Student: The target is an AlpA family phage regulatory protein from Alphaproteobacteria: MISEHVFNDGFVRLSSILGPDGPIPISRSSWWQGVRDGRFPAPLKIGPRTTVWRVSEVSALIDQLQDEIVPHNDQNSPPANSSELKEG

The starting minibinder is: MSLEERARKLLKELIRRAREVIEEEDPEAVEELIEELKEAVEKYKNSPLAKELEEALKIIELFAMVLGEDEEEMEEGKKSFKSLLDEIEAKVNQ

Backbone model:
């Protein structure tokens, strides 16, 4: 149990985003491709050897990716609907 | 030589240098390459290869941001950035 006075945002390193237990298990090459293309958040330097991402921006990306993944068996969805599935 | 041919030759040379700069991890060389890439982007902004030059610049700018990470992160990052440069070179060789 530890302090709760850290409300705002935090920072994570790339290994925490992409690691085996990370929320976005893609390759590093795919990650940097997304950063280059503006699909993924840009990195920040918080020290000369420390490149990080804001937790809030990673979380927003996760939400965006979840919205782009359309469940095929949505129980109440009209059937003529989301036939134009986007995988990305 | 046409504008496209000159841009292609320059871009191939800059990609070759970018691979060397990434492998050597020399911060001064990275900054010099960024300046040359910025000049190339401006000079060839009307070339059919303008987008590829801009992509190369972006890749090296991203490398500059991660330069100085610990050894494991640097080795994985180098592989990623070189792979992105390979994609540009493949387009240029078409």
């Amino acid at each position: 149990m530890i302090s709760e006075h850290v409300f705002n945002d935090g920072f994570v390193r790339l290994s925490s985003i992409l690691g085996p237990d990370g929320p976005i298990p893609i390759s590093r090459s795919s990650w940097w491709q997304g950063v280059r293309d503006g699909r993924f958040p840009a990195p920040l330097k918080i020290g000369p050897r420390t490149t990080v991402w804001r937790v809030s921006e990673v979380s927003a990306l996760i939400d965006q990716l979840q919205d782009e993944i359309v469940p095929h068996n949505d129980q109440n969805s009209p059937p003529a609907n989301s036939s134009e599935l986007k995988e990305g | 030589m046409s504008l496209e041919e000159r841009a292609r030759k320059l871009l191939k040379e800059l990609i070759r240098r970018a691979r060397e700069v990434i492998e050597e991890e020399d911060p001064e060389a990275v900054e010099e390459l960024i300046e040359e890439l910025k000049e190339a982007v401006e000079k060839y902004k009307n070339s059919p290869l303008a987008k590829e030059l801009e992509e190369a610049l972006k890749i090296i700018e991203l490398f500059a941001m991660v330069l100085g990470e610990d050894e494991e992160e640097m080795e994985e990052g180098k592989k990623s950035f070189k792979s992105l440069l390979d994609e540009i070179e493949a387009k240029v060789n078409q």

All structures and binding outcomes here are computed, and none is measured in an assay.

What happens in the binder mutant L62->M/E76->I?

Tutor: Predicted affinity falls, so the starting design remains the template, the best design so far. L62, in binder helix 3, rests against target V35, R36 and P43, while E76, in helix 4, touches target R28. The mutant cannot be placed reliably on the target, and either replacement could be responsible.

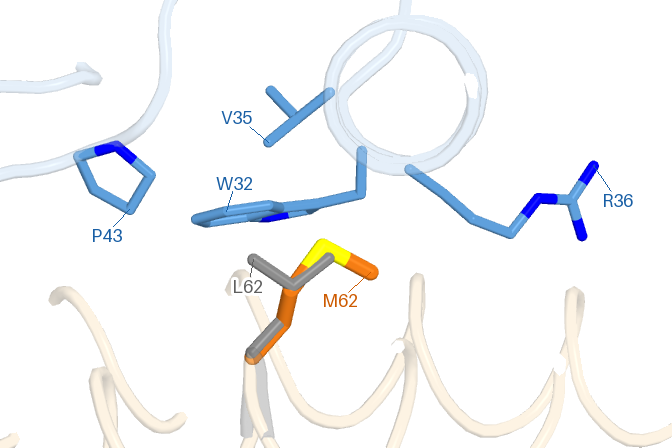
L62->M is overlaid on the template's pose near target W32, V35, R36 and P43, with the old side chain gray, the new one orange and target residues blue. Only one of the repeated predictions is pictured each time, with dashes for its possible hydrogen bonds; the text follows the consensus of the predictions, so the two can differ.

Student: What about E73->R?

Tutor: It is predicted to be damaging and is dropped. E73, in helix 4, forms a salt bridge with target R28. The mutant's pose is uncertain, but putting a positive charge opposite another plausibly turns attraction into repulsion.

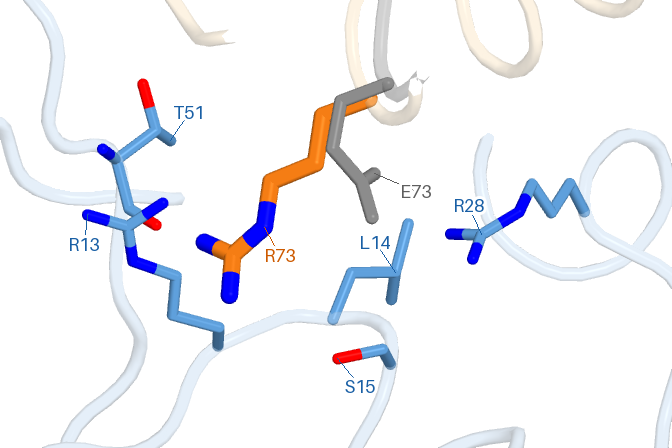
E73->R is overlaid on the template's pose near target R13, R28 and T51.

Student: And M1->P?

Tutor: Predicted binding is about the same, and the template keeps M1. Neither residue makes lasting contact with the target from this end of the chain.

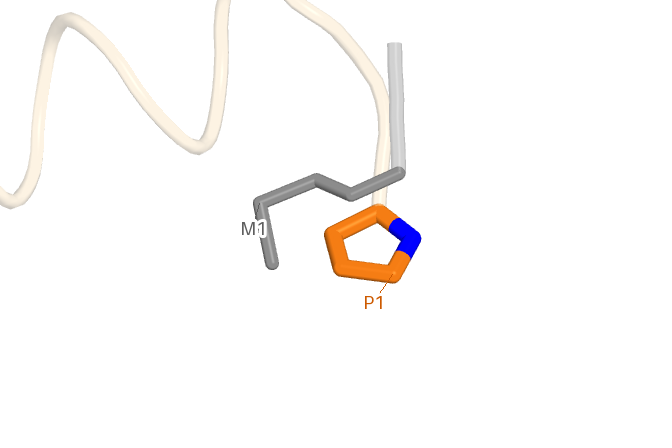
M1->P is shown with no target residue close enough to draw.

Student: How does L62->R/E69->K fare?

Tutor: The calculation disfavors it, so neither replacement stays. E69, in the loop between helices 3 and 4, forms a salt bridge with target R13 and hydrogen-bonds to target T51, including its backbone. No dependable pose emerges for the mutant. Both replacements bring positive charge toward a surface rich in arginine, so either may be repelled.

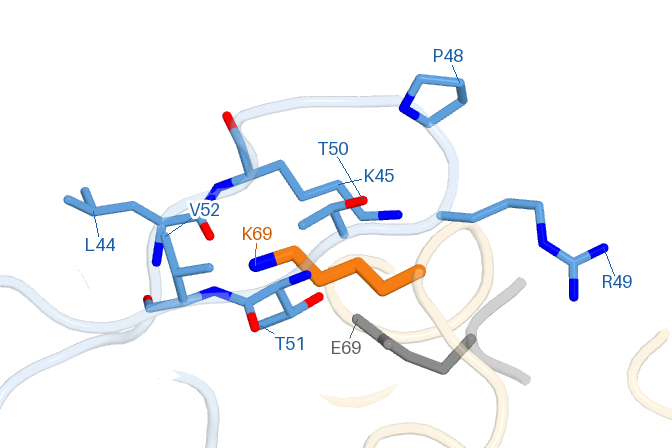
E69->K is overlaid on the template's pose near target K45, R49, T50 and T51.

Student: What does E55->Q/E69->D do?

Tutor: Predicted affinity rises, and this mutant becomes the template. In helix 3, Q55 touches target R36, whereas E55 had no steady partner. D69 keeps the hydrogen bonds to target T51, moves its salt bridge from R13 to K45, and meets R49 and T50. The shorter acid may fit this pocket better, though this mutant alone cannot divide the credit.

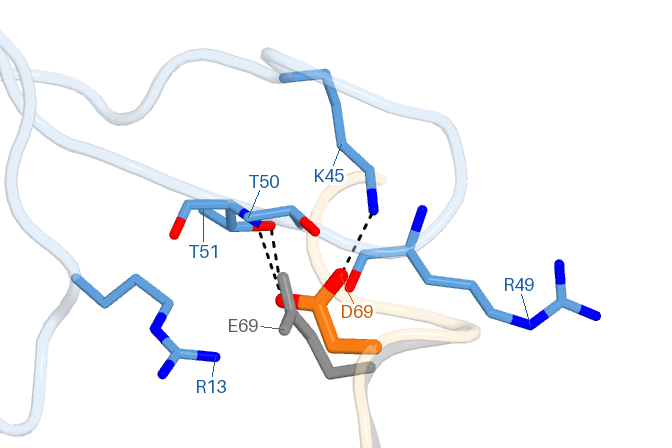
E69->D is shown with target R13, K45, R49, T50 and T51.

Student: What is the result of K58->F?

Tutor: Predicted binding is much weaker, so K58 stays. This helix 3 lysine lies against target R36, and with phenylalanine the binder's placement becomes unclear. A rigid ring may not fit where a flexible chain does.

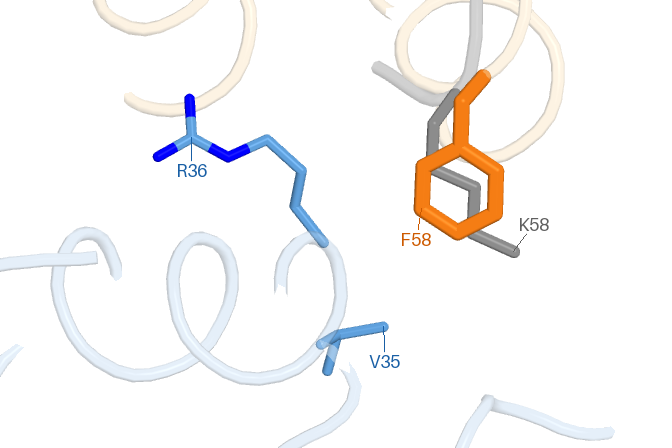
K58->F is shown with target V35 and R36.

Student: And I59->D, next door?

Tutor: It is predicted to be advantageous and enters the template. I59 simply touches target R36, while D59 keeps that contact and adds a salt bridge, the likely source of the gain. Elsewhere, binder G68 gains a backbone hydrogen bond to target R49, and binder S80 loses contact with target W32.

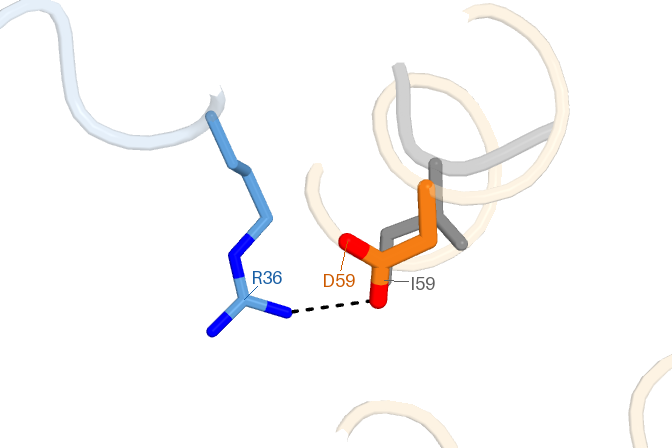
I59->D is shown with target R36.

Student: What comes of E31->K?

Tutor: The charge reversal is predicted to be tolerated, with little change, and the template keeps E31. Neither side chain at this helix 2 position has a steady target contact.

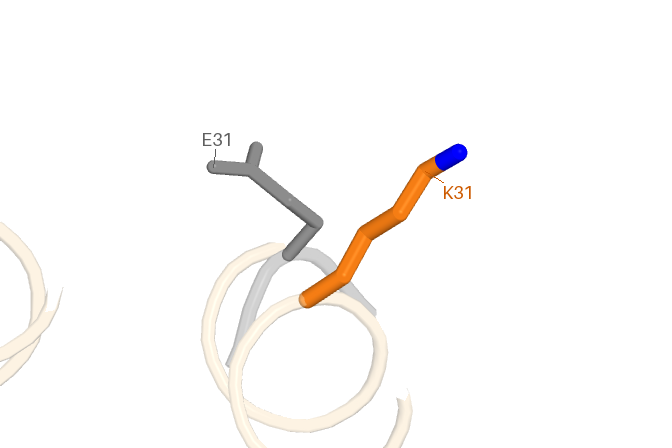
E31->K is shown with no target residue within drawing range.

Student: How about D59->E?

Tutor: Predicted affinity falls sharply, and D59 stays. Aspartate pairs with target R36, but the glutamate mutant has no trustworthy pose. Their charge is the same, so the extra methylene group probably misplaces the carboxylate or crowds the site.

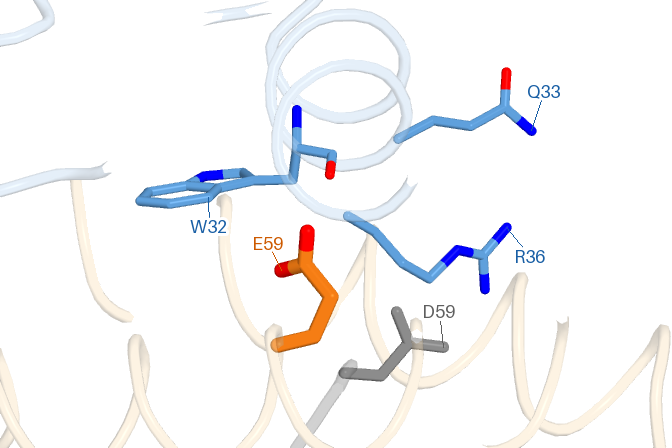
D59->E is overlaid on the template's pose near target W32, Q33 and R36.

Student: What happens with D59->Q/E73->W?

Tutor: The pair is strongly disfavored by the calculation and is discarded. It removes the acids that pair with target R36 and R28, and the resulting pose is unreliable. Lost charge or the bulk of tryptophan could matter, and the effects cannot be separated.

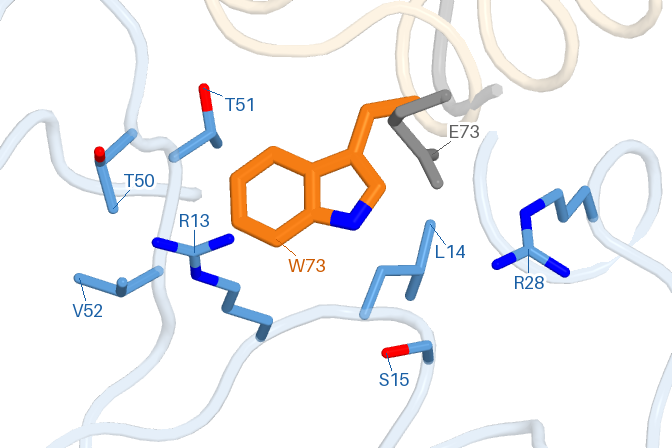
E73->W is overlaid on the template's pose near target R13, R28 and T51.

Student: And L62->I/E73->D?

Tutor: Predicted binding is far weaker, leaving the template as it is. L62 now nestles among target W32, V35, R36 and P43, and E73 pairs with R28, but the mutant's contacts cannot be established. Isoleucine branches nearer the backbone and aspartate has less reach, so either might spoil a close fit.

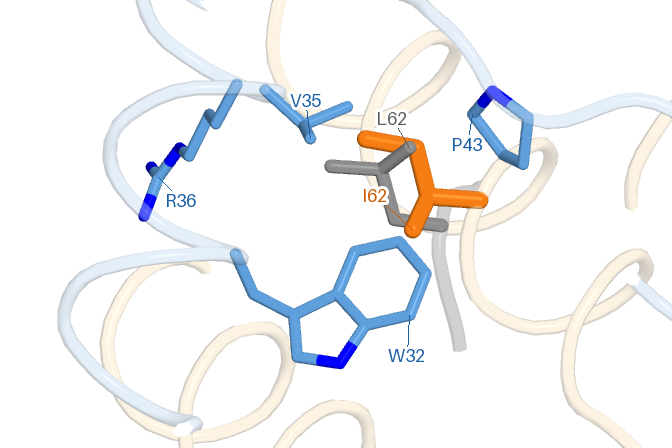
L62->I is shown with target W32, V35, R36 and P43.

Student: What about D59->G/F81->L?

Tutor: This is predicted to be severely damaging and is not kept. Glycine cannot form the salt bridge to target R36 and tends to loosen a helix. Leucine replaces a helix 4 ring that rests on target W32. The pose is uncertain, and either change could account for that.

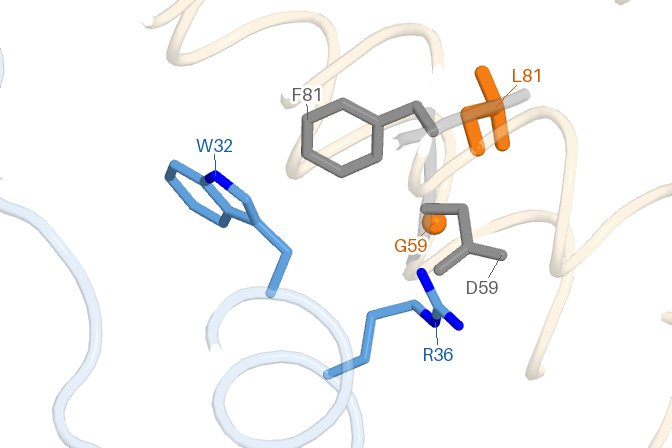
D59->G/F81->L is shown with target W32 and R36.

Student: What does F81->W do?

Tutor: Predicted affinity drops steeply, so F81 stays. W81 still touches target W32, but binder M65 loses contact with target L44, and binder G68 loses its backbone hydrogen bond to target R49. The larger ring may shift the binder enough to disturb these other sites.

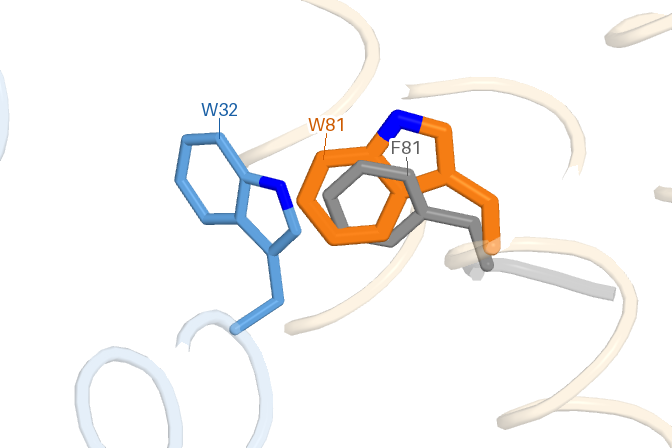
F81->W is shown with target W32.

Student: And F81->Y?

Tutor: The calculation strongly disfavors this too, and F81 again stays. Its contact with target W32 gives way to an ill-defined pose. Tyrosine adds only a hydroxyl, so with the tryptophan result, this suggests a snug site with little room for extra bulk or a polar group.

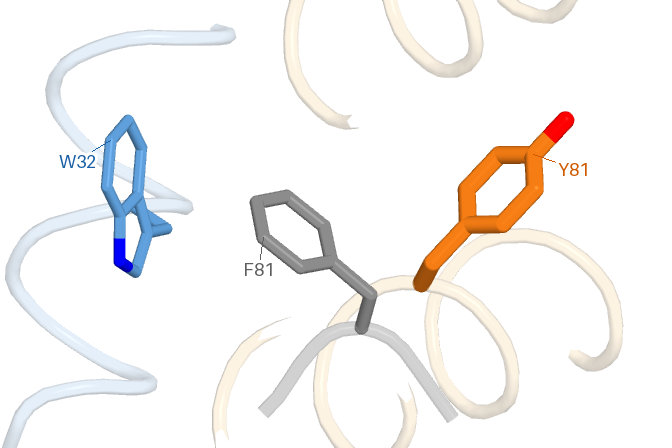
F81->Y is shown with target W32.

Student: How does G77->Y fare?

Tutor: Predicted binding is stronger, and Y77 joins the template. G77, in helix 4, has no steady target contact, whereas tyrosine lies against target W32, probably filling vacant space. It also suits a helix better than glycine. Binder L67 gains a backbone hydrogen bond to target K45, while binder M65 loses its own to K45 and its contact with L44. Binder L62 also parts from target P43.

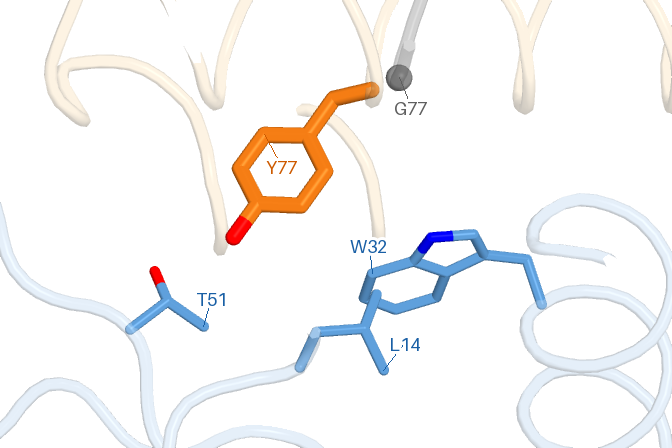
G77->Y is shown with target L14, W32 and T51.

Student: What about reverting with Q55->E?

Tutor: Predicted affinity is essentially unchanged, and Q55 stays. Glutamate keeps the contact with target R36 and adds a salt bridge, but it also sits near negatively charged target D37, so the effects may cancel. This hints that D69 supplied the earlier gain from E55->Q/E69->D, although the template has changed since.

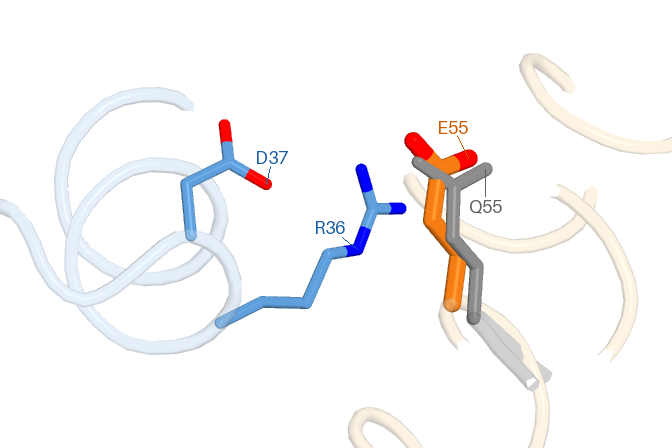
Q55->E is shown with target R36 and D37.

Student: What comes of M65->V?

Tutor: It is predicted to be highly damaging, so the template keeps M65. Both residues touch target P43 from helix 3, but with valine, binder D69 loses its salt bridge to target K45. A short, branched side chain may support the neighboring loop poorly.

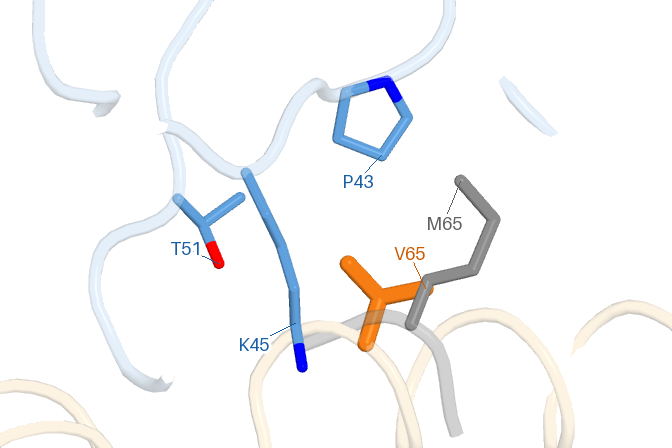
M65->V is shown with target P43, K45 and T51.

Student: And D70->P?

Tutor: The calculation favors it, and it is carried forward. In the loop, D70 only grazes target R13 and R49, whereas P70 sits against R49. Binder L62 regains target P43, while binder E73 loses its salt bridge to target R28, so that particular pairing seems dispensable. Proline may help by holding the loop in a suitable shape.

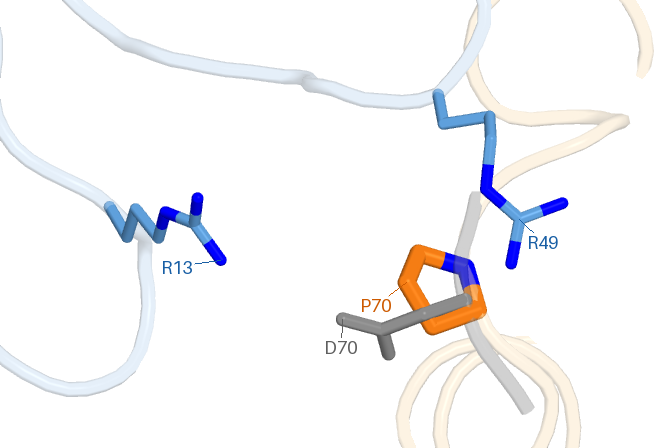
D70->P is shown with target R13 and R49.

Student: What happens with E31->K/M65->F?

Tutor: Predicted affinity rises, and both replacements enter the template. M65 touches only target P43, but F65 spreads across P43, L44 and K45 and forms a backbone hydrogen bond to K45, while binder L67 loses its own. K31 still has no steady target contact and made little difference alone, so F65 probably drives the gain. Its broad ring seems to cover this patch better than methionine or valine.

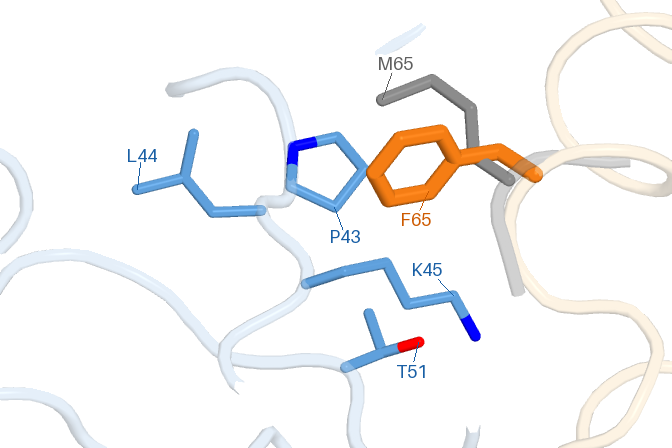
M65->F is shown with target P43, L44, K45 and T51.

Student: Which design is best overall?

Tutor: That last mutant, with far stronger predicted binding than the start and a confidently modelled interface. It carries E31->K/E55->Q/I59->D/M65->F/E69->D/D70->P/G77->Y.

Its sequence is: MSLEERARKLLKELIRRAREVIEEEDPEAVKELIEELKEAVEKYKNSPLAKELEQALKDIELFAFVLGDPEEEMEEYKKSFKSLLDEIEAKVNQ

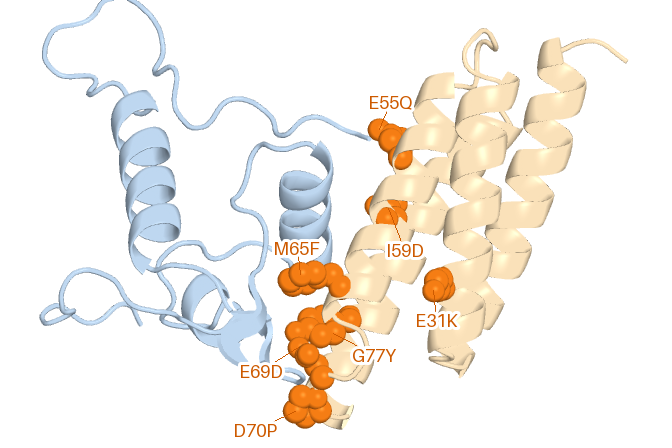
The final complex shows the target in pale blue and the binder in pale orange, with side chains that differ from the start as orange spheres.

Student: What does this target want from a binder?

Tutor: The predictions favor a close-fitting hydrophobic center with acids around it. Target W32 is enclosed by binder L62, V66, Y77, S80, F81 and L84. An aromatic ring is favored over glycine at binder position 77, and phenylalanine over tyrosine or tryptophan at 81. Phenylalanine is also favored at 65, against target P43, L44 and K45. Leucine is the safest choice at 62, though its alternatives appear only in paired replacements.

Among the acids, length appears to matter as well as charge. Aspartate is favored at binder position 59, facing target R36, and probably at 69, where it engages target K45 and T51. Proline suits position 70, beside target R49, and glutamate remains at 73, finally paired with target R13. Position 55 accepts glutamine or glutamate.

The predictions argue against arginine at binder position 73, phenylalanine at 58, glutamate at 59, valine at 65, and rings larger than phenylalanine at 81.